Designing an antibody Fv against thiamine biosynthesis protein ThiS

Target, ThiS from Gammaproteobacteria (residues unprefixed): MQLIVNDEALELDKPMSVAEFIQWFKQEGNFAIAVNMEFVPRSLYGETLLREGDRVEIVLPMQGG

Starting Fv (heavy chain H:, light chain L:, each numbered sequentially): VH: QVQLVQSGAEVKKPGSSVKVSCKASGGTFSNSTVSWVRQAPGQGLEWMGWILPEFDIPNYAQKFQGRVIITADESSNTAYMELNSLKSEDTAVYYCAKLPFNGDPDGRPPGGEGTVIWGQGTMVTVSS VL: DIVLTQTPLSLPVSLGDQASISCRSSQSLLTSNGNIYLHWYLQKPGQSPKLLIYKVSNRASGVPDRFSGSGSGTDFTLKISRVEAEDLGVYFCSQNKTVSSTTFGAGTKLELK

Backbone model:
Amino acid sequence: MQLIVNDEALELDKPMSVAEFIQWFKQEGNFAIAVNMEFVPRSLYGETLLREGDRVEIVLPMQGG
Amino acid sequence: QVQLVQSGAEVKKPGSSVKVSCKASGGTFSNSTVSWVRQAPGQGLEWMGWILPEFDIPNYAQKFQGRVIITADESSNTAYMELNSLKSEDTAVYYCAKLPFNGDPDGRPPGGEGTVIWGQGTMVTVSS
Amino acid sequence: DIVLTQTPLSLPVSLGDQASISCRSSQSLLTSNGNIYLHWYLQKPGQSPKLLIYKVSNRASGVPDRFSGSGSGTDFTLKISRVEAEDLGVYFCSQNKTVSSTTFGAGTKLELK
Repeated sequence: MQLIVNDEALELDKPMSVAEFIQWFKQEGNFAIAVNMEFVPRSLYGETLLREGDRVEIVLPMQGG
Repeated sequence: QVQLVQSGAEVKKPGSSVKVSCKASGGTFSNSTVSWVRQAPGQGLEWMGWILPEFDIPNYAQKFQGRVIITADESSNTAYMELNSLKSEDTAVYYCAKLPFNGDPDGRPPGGEGTVIWGQGTMVTVSS
Repeated sequence: DIVLTQTPLSLPVSLGDQASISCRSSQSLLTSNGNIYLHWYLQKPGQSPKLLIYKVSNRASGVPDRFSGSGSGTDFTLKISRVEAEDLGVYFCSQNKTVSSTTFGAGTKLELK
């Protein structure tokens, strides 16, 4: 299964939820996940399924100032 | 019905800073982004950045990176935009805009563009 | 950096006229999911912008059906079938091909002849 993660193609071994993807990708720290331009609340990570060709954006805090 | 109420107009000197507030009235920032957009007199709209208040995750347009700080206070339903090292070209009306999201990327209009809510704008004048 | 070029910059009309406003993107706005994140706003004098059309052709809530949007790839059009006095103001196109970046066109002023 292929995703586009932050504009780069990424192959997964199996279909995953957003929660499973976060663990597989080993994303740490404070972040948000958008799938196809729609932010996913953290409470929905477990039930939001990723599909072939989904565009996933991992958004990290930017330092201002 | 949700309204965004911004702080009042400000007159600033070059080199100083301004902090504009944006308060949600009749609702919250739950499941929403809050964007900041400015408009210089007689000019178009310029996107500055945004925050996910529930996540405490700000992001900035490249032009403003290093001068802008966008924050939110969940307890007061208020977002803030602080712009530092002000110049005369920063004279503008500053808008906040709330764009809700629903967490279903395929089931309905994504990103809530059809339900965006804008604040009334805050005039910031930078002059010596 | 995606640049949106609007034409014309000023559009004088009589009430009842059909109006057409163009927005051209420096890059294709098509995303991998097939959506195009190109939107239209109206800003009346002294007011905040108001969303009219989202994702090329979808009217926002409360927007009359005399407003329609169309386009593909890089070329987009907003049409007003019969201009009313309440339609006067400045029209902006915007894009947010990613959640992290938004740009606006320079605007088209719809004004009476």

All structures and binding outcomes here are computed predictions of the interface, and none has been checked by experiment.

1. In the starting design, the first parent, L:Thr31 in CDR-L1 grazes Arg55 and L:Asn96 in CDR-L3 rests against Met37. What does L:T31S/L:N96S do? Result: Predicted affinity falls sharply, and the parent stays. The design cannot be placed reliably on the target, so its new contacts are unknown. Shortening both side chains may remove support from the light chain's side of the interface.

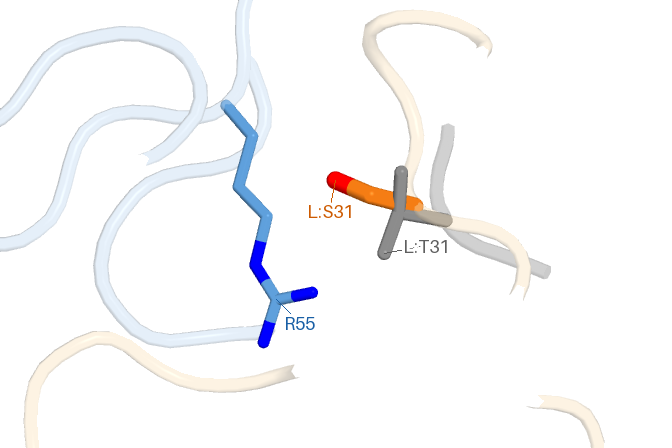
L:T31S near Arg55, overlaid on the parent's pose, with the old side chain gray, the new one orange and target residues blue. The close-ups each come from a single predicted structure, whose polar contacts are dashed; the text follows the consensus of the predictions, so the two can differ.

2. H:Asn102 in CDR-H3 makes a backbone hydrogen bond to Glu38, while L:Tyr37 in CDR-L1 hydrogen-bonds to the Asn36 backbone and lies against Met37. How does H:N102S/L:Y37M fare? Result: Predicted binding is weaker, and the swaps are dropped. The serine only skims Met37 and Glu38, the methionine only Met37, and CDR-H2 loses hydrogen bonds to Asn30 and Leu60. Methionine lacks tyrosine's hydroxyl and ring, which may explain part of the loss.

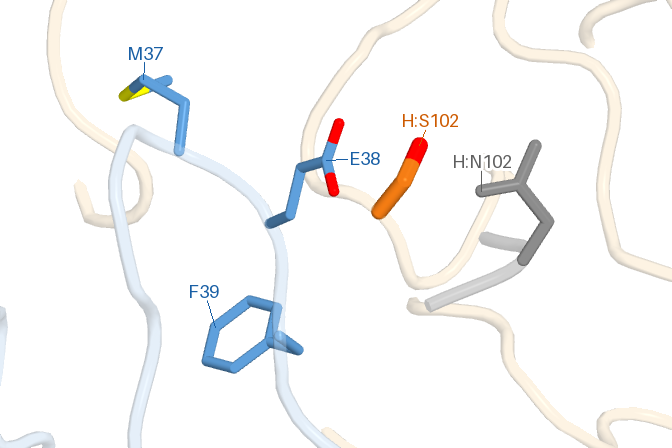
H:N102S beside Met37, Glu38 and Phe39, with the parent overlaid on the new pose.

3. H:Asn31 in CDR-H1 brushes Pro41, and L:Ser32 in CDR-L1 just reaches Ile4, Gly53 and Arg55. What follows from H:N31F/L:S32I? Result: The pair is predicted to diminish binding, so the parent stands. Phenylalanine settles on Pro41 and isoleucine on Ile4, but L:Asn96 loses Met37. The added hydrophobic contacts apparently do not offset the loss of that packing or of the polar side chains.

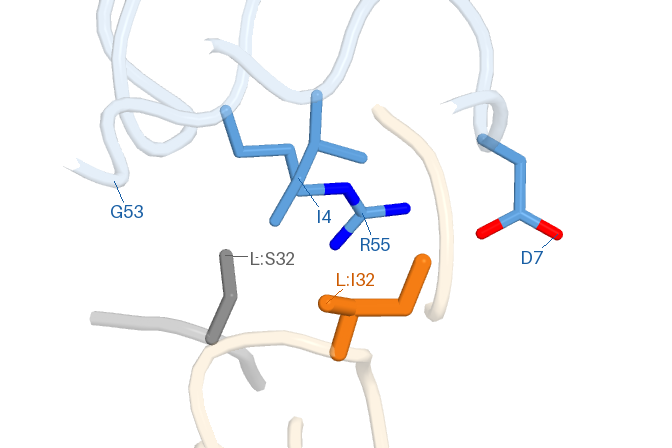
L:S32I with Ile4, Asp7, Gly53 and Arg55.

4. In CDR-H2, H:Leu52 leans on Phe39, and H:Ile57 sits against Asn30, Phe31, Ala32 and Pro61. What happens with H:L52K/H:I57P? Result: Predicted binding is far weaker, and neither swap is kept. No dependable arrangement of the complex emerges. Lysine would bring a charge to a hydrophobic contact, and proline could distort the loop; either might be responsible.

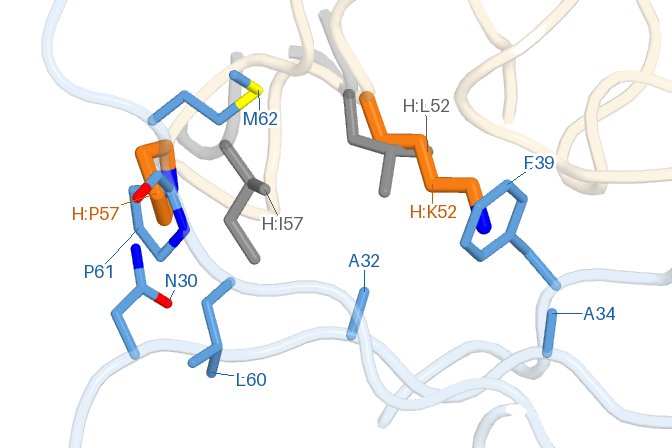
H:L52K/H:I57P overlaid on the parent's pose, near Asn30, Ala32, Phe39 and Pro61.

5. H:Asn31 lightly contacts Pro41, and H:Leu99 in CDR-H3 has no consistent target partner. How does H:N31E/H:L99R compare with the parent? Result: Predicted affinity rises, and this design becomes the parent. H:Glu31 rests on Pro41, and H:Arg99 forms a salt bridge with Glu38. The new charge pair plausibly outweighs the loss of hydrogen bonds to Asn30 and Gln63 and of packing between H:Thr33 and Phe39, although this design alone cannot separate the swaps.

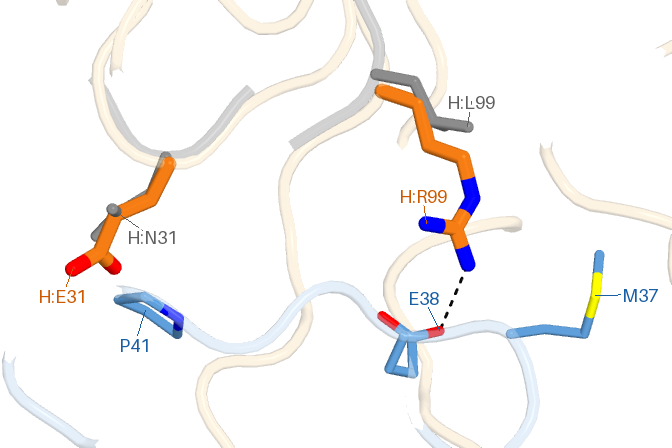
H:N31E/H:L99R with Met37, Glu38 and Pro41.

6. H:Leu52 lies against the ring of Phe39. What is the effect of H:L52F alone? Result: The swap is predicted to destabilize the complex severely and is discarded. The Fv's position becomes uncertain. Since phenylalanine is also hydrophobic, the likely problem is fit: a larger, rigid ring may not suit the space that leucine fills.

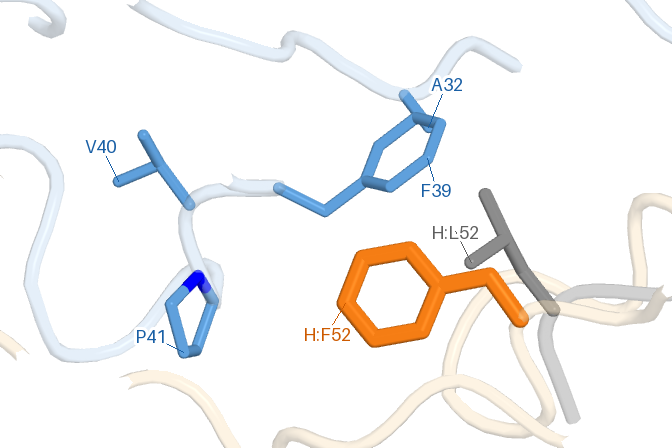
H:L52F among Ala32, Phe39, Val40 and Pro41.

7. H:Asn102 meets Glu38 through packing and a backbone hydrogen bond, while H:Gly107, also in CDR-H3, makes no lasting target contact. What does H:N102G/H:G107R do? Result: It is predicted to boost binding, and both swaps carry forward. H:Gly102 keeps the backbone bond, and H:Arg107 finds no regular partner, so the contacts do not explain the gain. A change in loop shape or longer-range attraction to acidic target residues is possible.

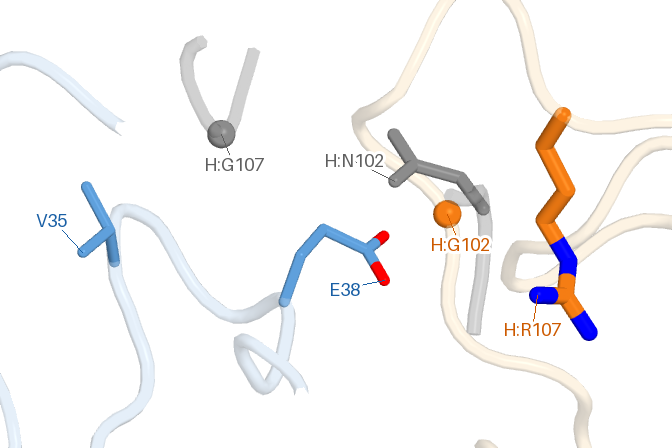
H:N102G/H:G107R with Val35 and Glu38.

8. H:Glu31 sits on Pro41, and the H:Gly102 backbone bonds to Glu38. What if H:E31N/H:G102N restores both asparagines? Result: Predicted binding is essentially unchanged, and the parent is retained. H:Asn31 still lies on Pro41, while H:Asn102 only grazes Glu38 and Leu44. Contacts gained elsewhere with Phe39, Asn30 and Pro61 may balance those H:Glu54 loses with Pro41 and Arg42. This hints that the arginines matter more than their companion swaps in designs 5 and 7.

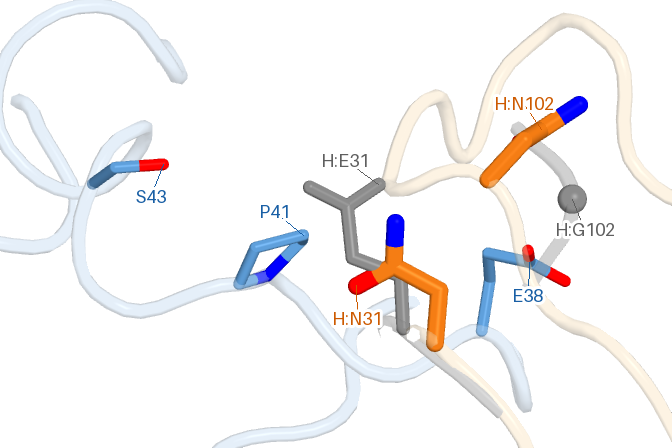
H:E31N/H:G102N near Glu38, Pro41 and Ser43.

9. H:Phe55 in CDR-H2 presses against Ala32 and Arg42 and makes a backbone hydrogen bond to Asn30; H:Asp104 in CDR-H3 skims Leu44. How does H:F55D/H:D104L fare? Result: Predicted affinity falls steeply, leaving the parent in place. H:Asp55 touches Arg42 and bonds to it through its own backbone, but loses Ala32 and Asn30. H:Leu104 meets Thr48, and H:Glu113 comes close to the similarly charged Glu38. Lost aromatic packing and added repulsion are plausible causes.

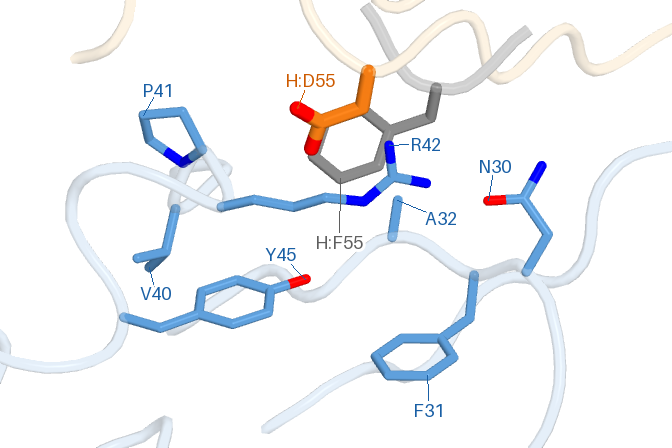
H:F55D with Asn30, Phe31, Ala32 and Arg42.

10. H:Leu52 contacts Phe39, and L:Ser100 in CDR-L3 just reaches Val59. What comes of H:L52V/L:S100G? Result: Predicted binding is much weaker, and the design is set aside. Valine still meets Phe39, while glycine has no persistent contact. H:Thr33 gains packing with Phe39 and L:Ser32 with Arg55, so the contacts hardly explain so large a drop. The smaller side chains may leave the interface less snugly filled.

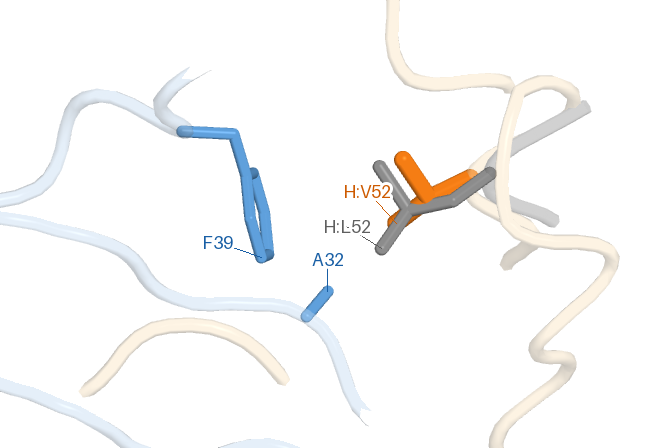
H:L52V beside Ala32 and Phe39.

11. H:Thr33 in CDR-H1 now only brushes Phe39, and H:Arg99 pairs with Glu38. What does H:T33G/H:R99A change? Result: It is predicted to diminish binding greatly, so the parent stays. Neither new residue holds a target contact, and in CDR-H2, H:Trp50 loses Val59 and H:Glu54 loses Pro41. The missing salt bridge probably contributes, and glycine may also loosen CDR-H1.

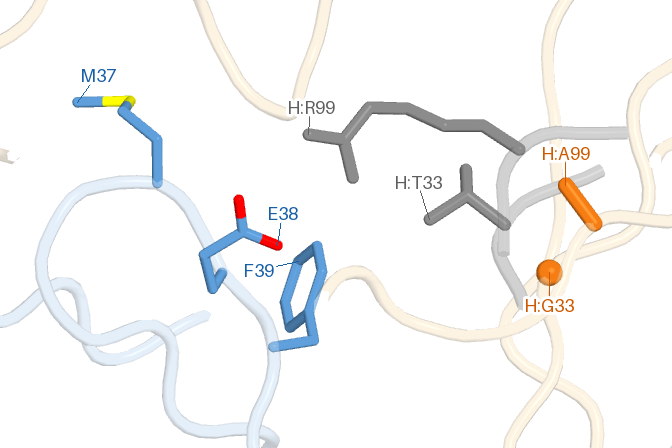
H:T33G/H:R99A with Met37, Glu38 and Phe39.

12. L:Ser100 makes only glancing contact with Val59. What happens with L:S100L alone? Result: The swap is predicted to stabilize the complex and joins the parent. Leucine nestles against Val59 and L:Asn96 regains Met37, although H:Trp50 gives up Val59. A larger nonpolar side chain probably covers this hydrophobic spot on the target's strand better than serine can.

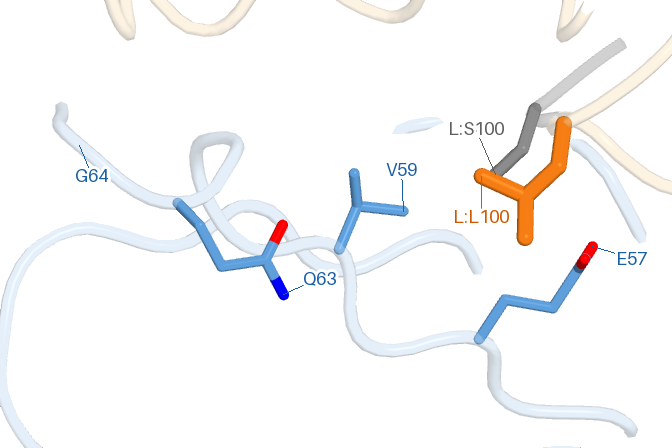
L:S100L near Glu57, Val59, Gln63 and Gly64.

13. H:Arg99 forms its salt bridge with Glu38. How does the reversal H:R99L compare? Result: Predicted affinity falls, and arginine is retained. Leucine finds no stable partner, and H:Arg108 loses contact with Leu44. This single swap isolates the value of H:Arg99, which most likely comes from complementing the charge of Glu38.

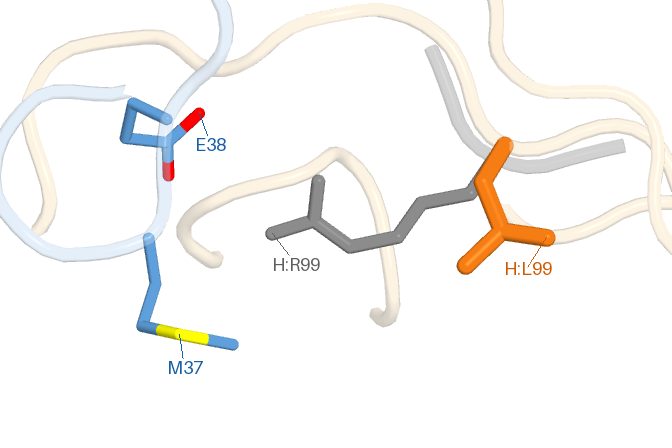
H:R99L beside Met37 and Glu38.

14. H:Gly112 in CDR-H3 grazes Glu38, and L:Leu100 rests on Val59. What is the effect of H:G112Y/L:L100Y? Result: Predicted binding is stronger, making this the parent. H:Tyr112 lies against Glu38 and hydrogen-bonds to it; L:Tyr100 does the same with Glu57 while keeping Val59. Elsewhere, H:Glu31 bonds to Ser43, H:Ile57 reaches Val59, and the backbones of H:Gly103 and Phe39 pair, while some contacts with Leu44, Asn36 and Met37 lapse. Tyrosine seems suited to both sites, offering a ring for packing and a hydroxyl for a carboxylate, but neither swap can be credited separately.

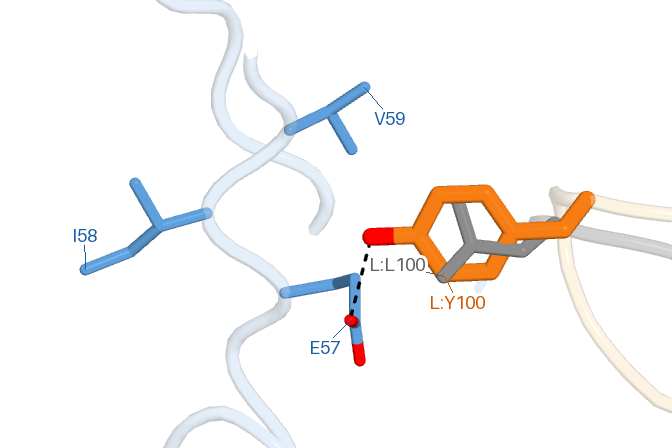
L:L100Y with Glu57, Ile58 and Val59.

15. H:Glu31 touches Pro41 and hydrogen-bonds to Ser43; H:Phe55 lies against Phe31, Ala32 and Arg42, its backbone bonded to Asn30. What follows from H:E31H/H:F55V? Result: The pair is predicted to destabilize the complex greatly and is not adopted. Histidine keeps Pro41 but loses Ser43. Valine keeps Asn30 and Arg42 but loses Phe31 and Ala32, and the bond between H:Gly103 and Phe39 also disappears. Together with design 9, this suggests that the ring of H:Phe55 matters, though both designs carry a second swap.

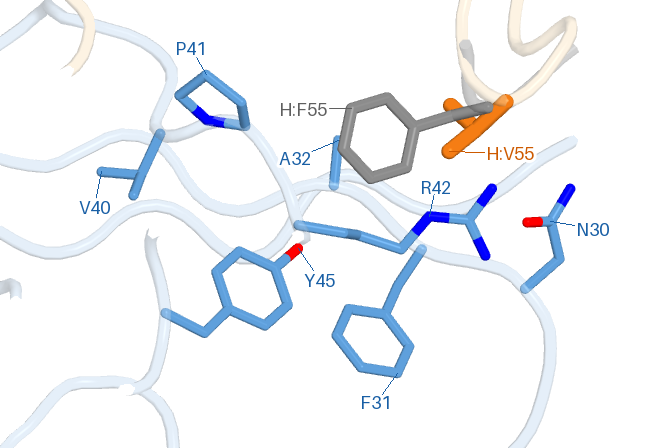
H:F55V among Asn30, Phe31, Ala32 and Arg42.

16. H:Arg99 pairs with Glu38, while H:Asp104 sits on Thr48, close to the negative charge of Glu47. What does H:R99N/H:D104K do? Result: Predicted binding is weaker, and the parent stands. H:Asn99 has no regular target contact. H:Lys104 lies against Glu47, but H:Arg107 loses its salt bridge to that residue and H:Gly103 its bond to Phe39. Any relief of repulsion apparently fails to repay the lost salt bridges.

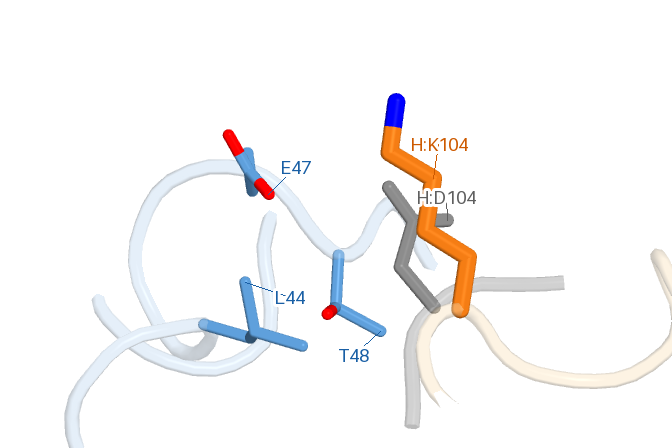
H:D104K near Leu44, Glu47 and Thr48.

Design 14 is the best overall, with a confidently modelled interface and far stronger predicted binding than the start. It carries H:N31E/H:L99R/H:N102G/H:G107R/H:G112Y/L:S100Y.

Final sequence: VH: QVQLVQSGAEVKKPGSSVKVSCKASGGTFSESTVSWVRQAPGQGLEWMGWILPEFDIPNYAQKFQGRVIITADESSNTAYMELNSLKSEDTAVYYCAKRPFGGDPDRRPPGYEGTVIWGQGTMVTVSS VL: DIVLTQTPLSLPVSLGDQASISCRSSQSLLTSNGNIYLHWYLQKPGQSPKLLIYKVSNRASGVPDRFSGSGSGTDFTLKISRVEAEDLGVYFCSQNKTVYSTTFGAGTKLELK

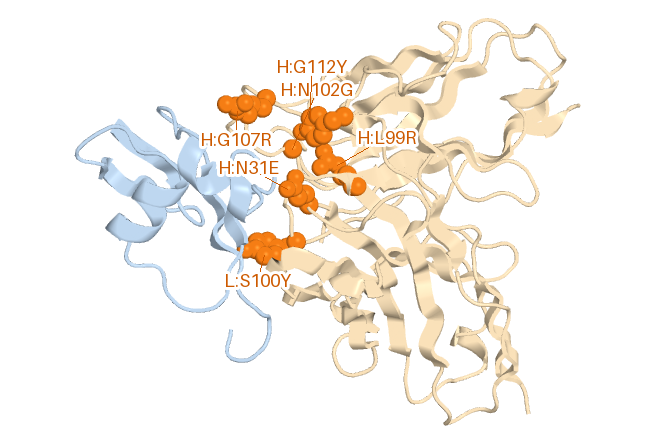
The whole final complex, with the target pale blue, the binder pale orange and side chains that differ from the start as orange spheres.

The predictions favor a binder that fits the hydrophobic surface of ThiS closely and complements the charges around it. H:Trp50, H:Leu52, H:Phe101 and L:Val99 gather on Phe39, while aromatic H:Phe55 and aliphatic H:Ile57 cover the region around Phe31. Leucine appears the best fit at H:52, where every design with a replacement fares far worse.

Near the target's acids, the predictions favor arginine at H:99 and a design with tyrosine at H:112, both facing Glu38, along with H:Arg107 near Glu47. At L:100 they favor a large side chain over Val59, with tyrosine also reaching Glu57. The best design preserves the contacts of L:Tyr37 with Asn36 and Met37, and the salt bridge from H:Asp106 to Arg51.

They argue against resizing H:Leu52, removing the ring of H:Phe55, placing charges at those hydrophobic positions, giving up the Glu38 salt bridge, or trimming light-chain contact residues. Extra hydrophobic contact at H:31 and L:32 is not enough to improve predicted binding.